Q: What chemical problem does this site on the acyl carrier protein from Propionibacteriales pose?

A: Its largely helical surface mixes greasy side chains with positively charged arginines, so a partner has to cover the former while accommodating the latter. The partner here is a 67-residue minibinder. All structures and outcomes that follow are computed predictions, untested by experiment.

Q: Here is the target: MTGNSRQLIALLRAVARLALPAADQEAYLAGIGVGDLADELALDLEDAPQLGVQLGLTQAELDLLTTIDQHLEQMSGPGNEKLWRGPALHTDERWAEVRQLARQFLFLQGQ

And here is the starting binder: SIVNIIIAILKNMVVDSFIKHMLALEKYEEAGVSDEELKREYLKALAIHQENRRIFSKKKKVLLALQ

This is the structural model for those sequences.
Amino acid sequence: MTGNSRQLIALLRAVARLALPAADQEAYLAGIGVGDLADELALDLEDAPQLGVQLGLTQAELDLLTTIDQHLEQMSGPGNEKLWRGPALHTDERWAEVRQLARQFLFLQGQ
Amino acid sequence: SIVNIIIAILKNMVVDSFIKHMLALEKYEEAGVSDEELKREYLKALAIHQENRRIFSKKKKVLLALQ
């Protein structure tokens, strides 16, 4: 496995965690010891659009990564603290949209 | 339409098995690539995903031809 292959696998895993059903996302967070703090789901995507360019992803894949990053950024900041707790994973449409975008990205990669 | 619903189901199977494969590979690598049970699970997840891609491609062509 090449160095680019390791970076791609890490990116795919980060996107896969965003694509999980909400109950599985909560199980993941609990399993790594952060309770229901959903911030961890976004940490590995911090540089994802730039990494995607370096890895030579298609424009469609890069557009999806950029869109996911934009959604997560818009979900951040003052007044949005409740979005980053476990209940919001189940109830907030913005998480459902991120999940759908992540699944679209993974479908393109799995082709 | 029913054809589009079936295609969506098959597409979701491809994505779900890909996620399972990616996460099983992670567990195997974190164990230092020496755990035979984790290796077996990783290879099983990979085989399921590959079969789901094959089924999706084959059935999508047939189903769309019926429209």

How do they meet?

A: The binder's first helix lays hydrophobic side chains against the target's Ile9, Leu12, Ala16, Leu106 and Phe107, and polar ones against its Arg13, Arg17 and Arg103. The second helix reaches the target's Phe107 and Gly110.

Q: Is the binder's Lys11 to Arg mutant predicted to bind more strongly than the starting design?

A: No, about equally. Both side chains rest against the target's Phe107, and both offer a long stem with a positive tip, which may make them interchangeable. Lys11 stays.

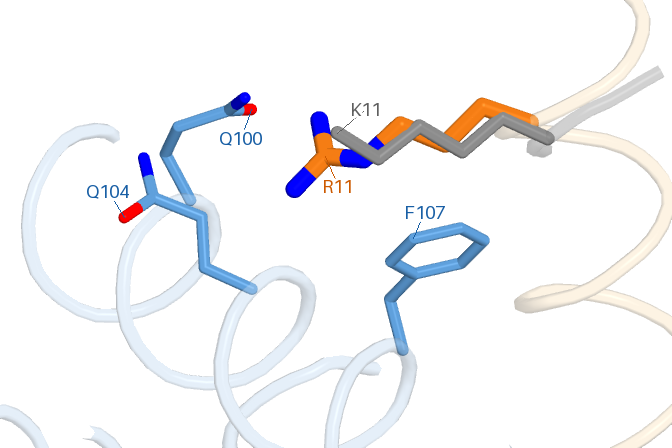
Lys11 to Arg near the target's Gln104 and Phe107, with the old side chain gray, the new one orange and target residues blue. Each close-up shows one of several predicted models, with close polar atoms joined by dashes; the text follows the consensus of the predictions, so the two can differ.

Q: What would you expect from Ile19 to Glu together with Arg53 to Glu?

A: Expect much weaker binding, with no reliable placement of the binder. Ile19, on the first helix, lies against the target's Ala16 and Leu106, while Arg53, on the second, hydrogen-bonds to the backbone of its Gly110. Glutamate would put charge on a greasy patch and remove a hydrogen-bond donor, so either mutation could be responsible.

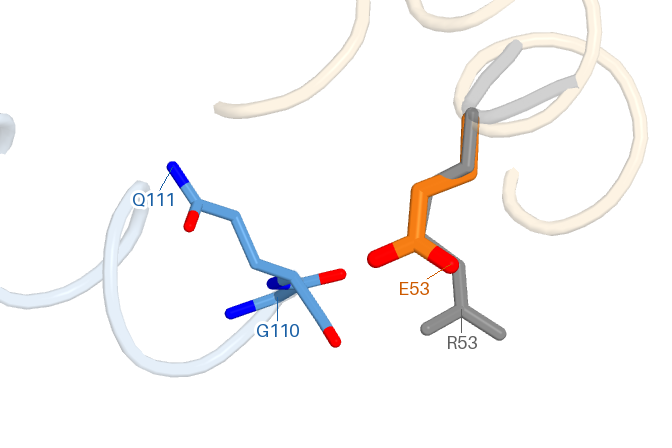
Arg53 to Glu, overlaid on the earlier pose, near the target's Gly110 and Gln111.

Q: Would Asn12 to Met be a step backward?

A: Yes, predicted binding worsens sharply, and the arrangement of the complex becomes uncertain. The binder's Asn12 hydrogen-bonds to the target's Arg103, and methionine's longer, nonpolar side chain is probably a poor substitute for that amide.

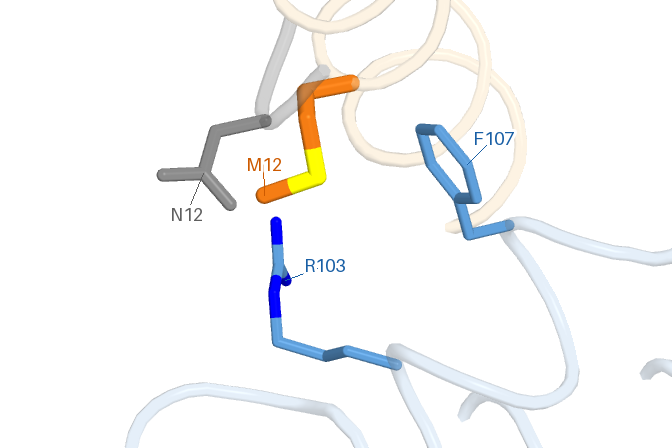
Asn12 to Met beside the target's Arg103 and Phe107.

Q: Predict the consequence of Leu23 to Ile for target engagement.

A: Probably weaker engagement. Leu23 only grazes the target's Leu20, whereas isoleucine settles against it. Other contacts appear too, including a hydrogen bond from the binder's Lys11 to the target's Phe107 backbone. But the binder's Val14, Val15 and Met22 lose touch with the target's Phe107, Arg103 and Ile9, respectively, suggesting that the helix shifts at a net cost.

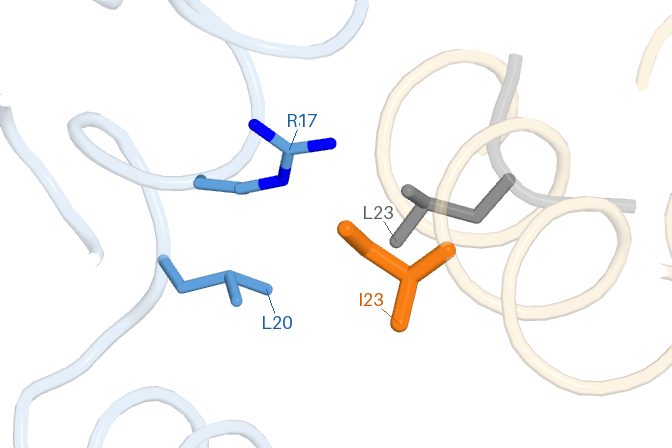
Leu23 to Ile near the target's Arg17 and Leu20.

Q: Is the Asn12 to Glu mutant a stronger binder than the best design so far?

A: No, it is predicted to be far weaker, with no dependable pose. An acid might seem a natural partner for the target's Arg103, yet it fares badly, as methionine does. Both are longer than asparagine, so the original hydrogen bond may need a compact polar group.

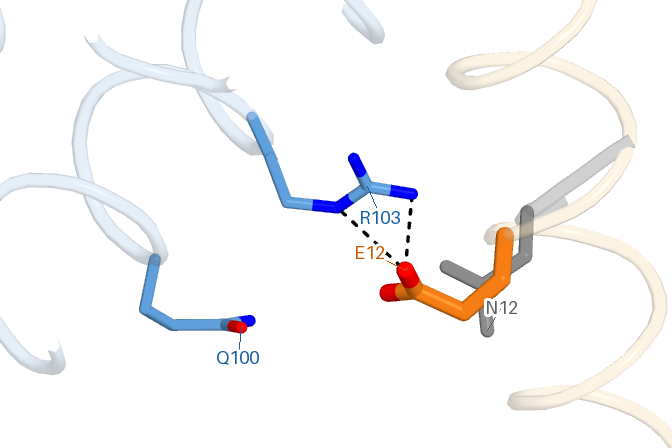
Asn12 to Glu near the target's Gln100 and Arg103.

Q: What would you expect if the binder's Val15 were changed to Arg?

A: Much weaker binding, likely, and no clear docking position. Val15 nestles among the target's Arg103, Leu106 and Phe107. Arginine presumably crowds that spot, besides bringing like charges together.

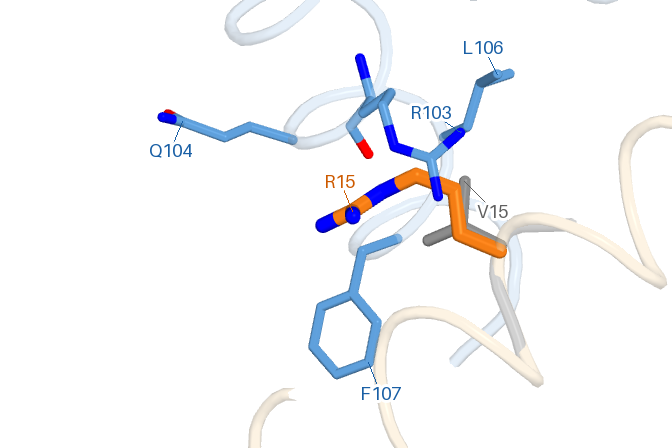
Val15 to Arg, overlaid on the earlier pose, among the target's Arg103, Leu106 and Phe107.

Q: Would Glu29 to Gln set the binder back?

A: Yes, predicted binding falls steeply, leaving the pose in doubt. Glu29, late in the first helix, forms a salt bridge with the target's Arg13. Glutamine keeps nearly the same shape without the charge, which points to the charge as what matters.

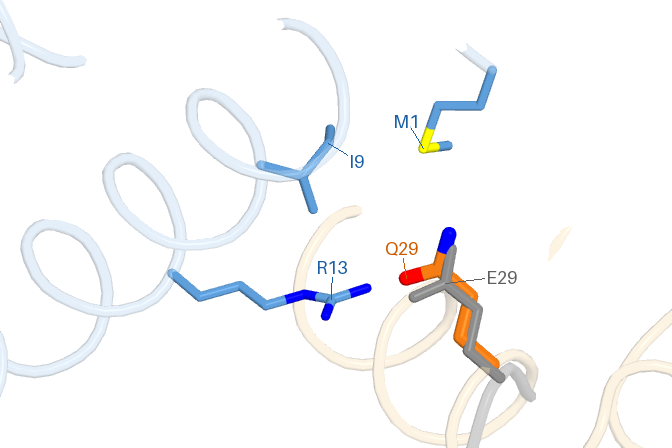
Glu29 to Gln, overlaid on the earlier pose, near the target's Ile9 and Arg13.

Q: Predict the consequence of Ile5 to Lys combined with Phe56 to Tyr.

A: Probably stronger engagement. Position 5, early in the first helix, has no lasting target contact with either residue. On the second helix, Tyr56 leans on the target's Phe107 just as phenylalanine does. These contacts do not explain the gain, and this mutant cannot apportion credit. Both mutations carry forward into the best design so far.

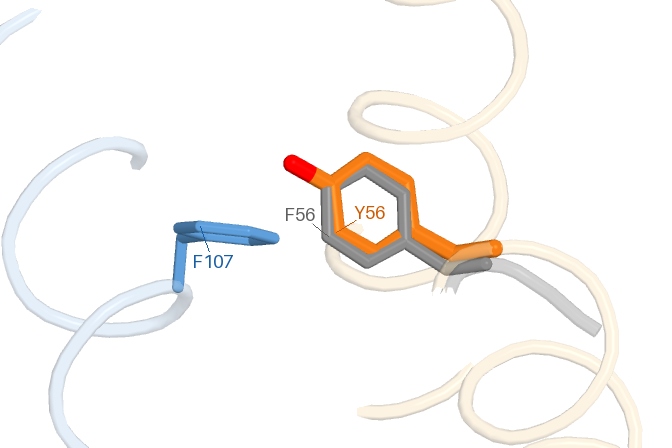
Phe56 to Tyr beside the target's Phe107.

Q: Is the Glu29 to Leu mutant predicted to beat that design?

A: No, it is far weaker. The salt bridge to the target's Arg13 disappears, and leucine merely brushes that residue, Met1 and Ile9. As with glutamine, the missing negative charge is the likely cause.

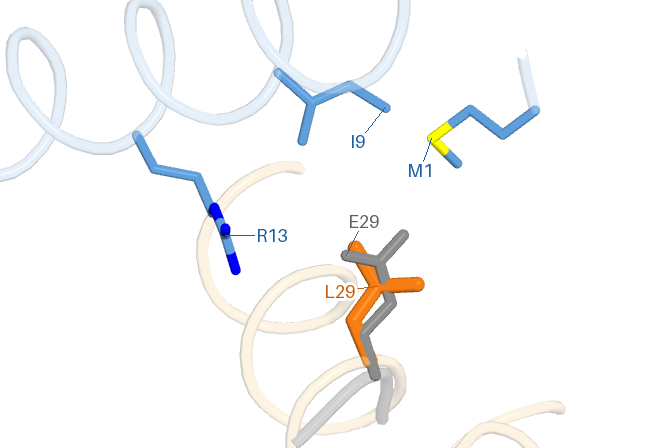
Glu29 to Leu near the target's Met1, Ile9 and Arg13.

Q: What would you expect from Met22 to Leu plus Glu26 to Arg?

A: Expect much weaker binding and no trustworthy pose. Midway along the first helix, Met22 contacts the target's Leu12, while Glu26 lies against its Arg13 and pairs with its Arg17. Placing another arginine there could cause repulsion, but branched leucine might also fit worse than flexible methionine.

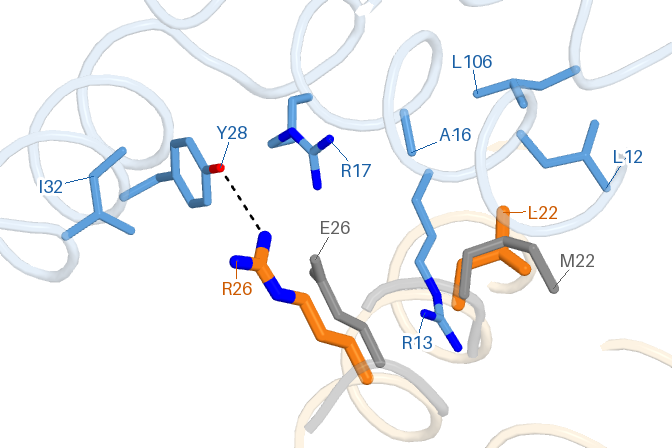
Met22 to Leu and Glu26 to Arg near the target's Leu12, Arg13 and Arg17.

Q: Would Asp16 to Glu be a step backward?

A: Yes, predicted binding worsens, although either acid on the binder forms a salt bridge with the target's Arg103. The contacts alone leave this unexplained; perhaps the extra methylene makes the pairing less comfortable.

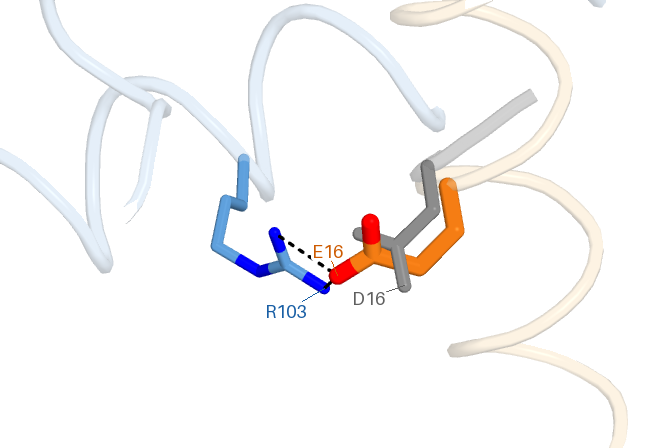
Asp16 to Glu beside the target's Arg103.

Q: How is Ile19 to Ser predicted to affect engagement?

A: Probably much weaker engagement, with no settled pose. In the best design so far, Ile19 covers the target's Ala16, Ala19, Leu20 and Leu106. Small, polar serine would leave that patch poorly filled. A need for hydrophobic bulk would also fit the earlier mutant containing glutamate here.

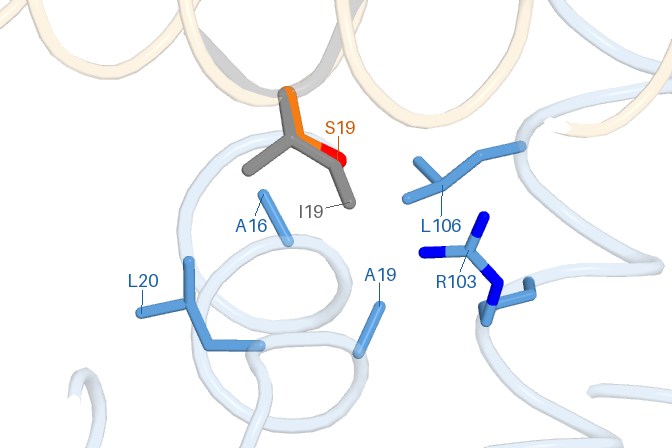
Ile19 to Ser, overlaid on the earlier pose, near the target's Ala16, Ala19, Leu20 and Leu106.

Q: Is the Glu29 to Asp mutant a stronger binder than the best design so far?

A: Yes, stronger in the prediction, so Asp29 is kept. The salt bridge with the target's Arg13 remains. Unlike glutamine and leucine, aspartate preserves the charge, and its shorter side chain may hold that charge in a better position.

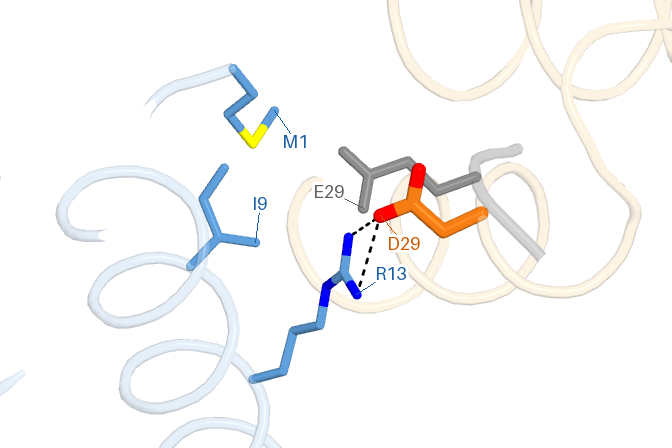
Glu29 to Asp near the target's Ile9 and Arg13.

Q: What would you expect from Lys11 to Arg alongside Met22 to Gln?

A: Much weaker binding, likely. Arg11 still meets the target's Phe107 and Gln22 its Leu12, but the binder's Ile19 loses contact with the target's Leu20. Since Arg11 alone makes little difference in the starting design, suspicion falls on putting a polar amide in methionine's greasy surroundings.

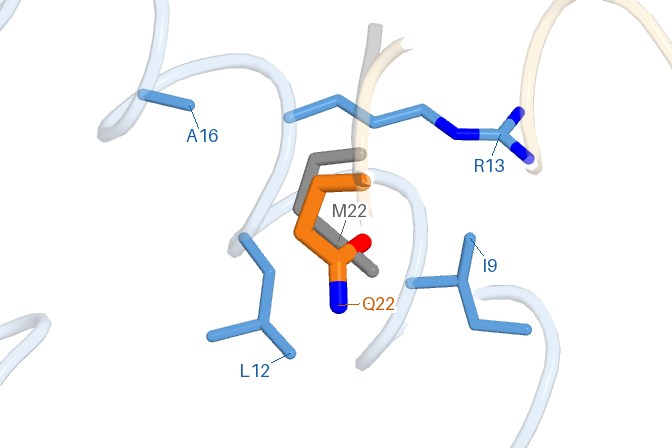
Met22 to Gln near the target's Ile9, Leu12 and Ala16.

Q: Would Val15 to Trp with Glu26 to Arg be a step backward?

A: Yes, predicted binding worsens greatly, and no convincing pose emerges. Tryptophan may be too large for valine's place by the target's Arg103, Leu106 and Phe107, while Arg26 gives up the salt bridge to its Arg17. Neither effect is isolated.

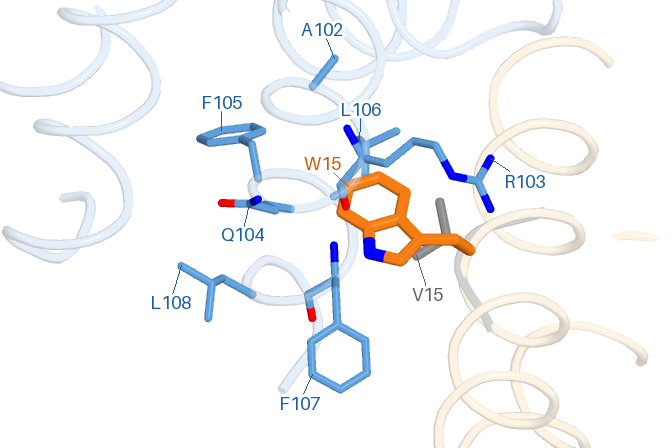
Val15 to Trp, overlaid on the earlier pose, among the target's Arg103, Leu106 and Phe107.

Q: Predict the consequence of Val15 to Tyr and Asp29 to Gln together.

A: Probably far weaker engagement, again without a reliable pose. Tyrosine brings a large ring to valine's spot beside the target's Leu106 and Phe107, and glutamine removes the charge facing its Arg13. Gln29 is already damaging alone in the starting design, so tyrosine's share is unclear.

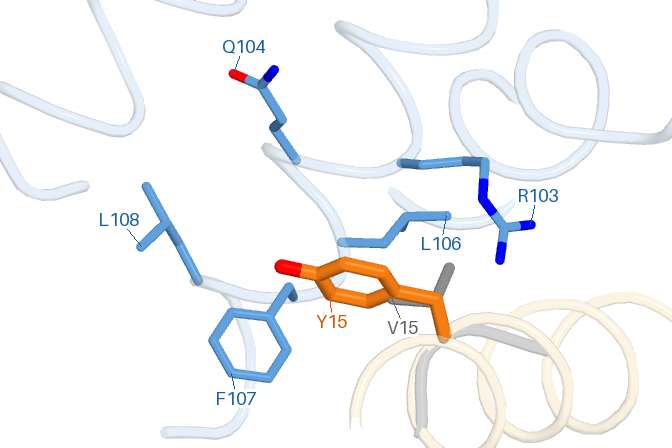
Val15 to Tyr, overlaid on the earlier pose, among the target's Arg103, Leu106 and Phe107.

Q: Is the Tyr56 to Phe mutant a stronger binder than the best design so far?

A: Yes, it is predicted to be far stronger, and Phe56 is kept. Either ring contacts the target's Phe107, but other contacts shift. The binder's Asn12 gains a backbone hydrogen bond to the target's Arg103, Phe18 reaches its Gln109, and Met22 reaches its Ile9. Meanwhile, the binder's Glu26 and Arg53 let go of the target's Arg17 and Gly110, respectively. Dropping the hydroxyl may let the binder seat better. This also hints that Lys5 drives the earlier paired gain, though it is never tried alone.

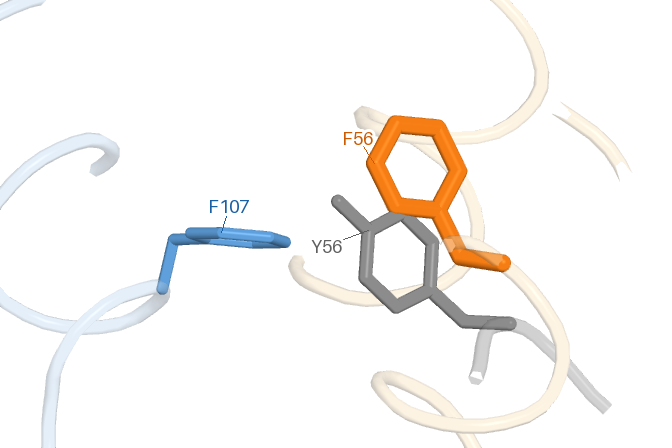
Tyr56 to Phe beside the target's Phe107.

Q: Which design comes out best overall?

A: This latest mutant, which differs from the start only by Ile5 to Lys and Glu29 to Asp. It is predicted to bind far better than the start, with a confidently modelled interface.

Its sequence is: SIVNKIIAILKNMVVDSFIKHMLALEKYDEAGVSDEELKREYLKALAIHQENRRIFSKKKKVLLALQ

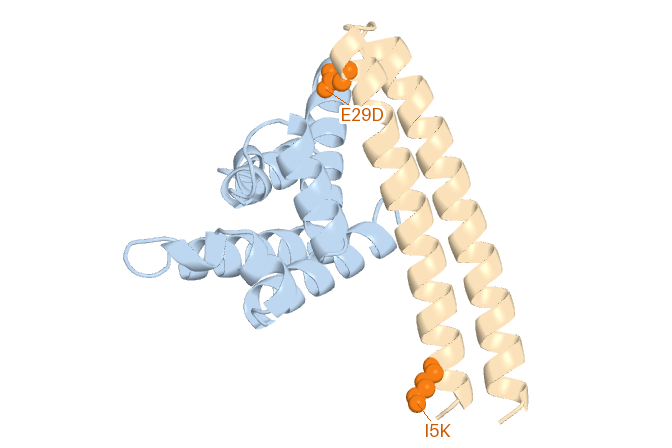
The final complex, with the target pale blue, the binder pale orange and side chains that differ from the start as orange spheres.

Q: What does this target want from a binder?

A: The predictions favor a hydrophobic strip bordered by precisely placed polar groups. The binder's strip has small Val15 by the target's Phe107, bulkier Ile19 over its Ala16 and Leu106, and Met22 against its Ile9 and Leu12. Leucine is preferred to isoleucine at binder position 23, and phenylalanine to tyrosine at 56.

For the target's arginines, they favor short side chains: Asn12 and Asp16 facing Arg103, and Asp29 pairing with Arg13 and, in the final model, Arg6. That model also has the binder's Tyr42, His49 and Arg53 hydrogen-bonding to the target's C-terminal stretch, though their individual importance is untested.

The predictions argue against neutralizing binder position 29, lengthening 12 or 16, or making 19 polar. Large residues at 15, glutamine at 22 and arginine at 26 also look risky, although much of that evidence comes from paired mutations.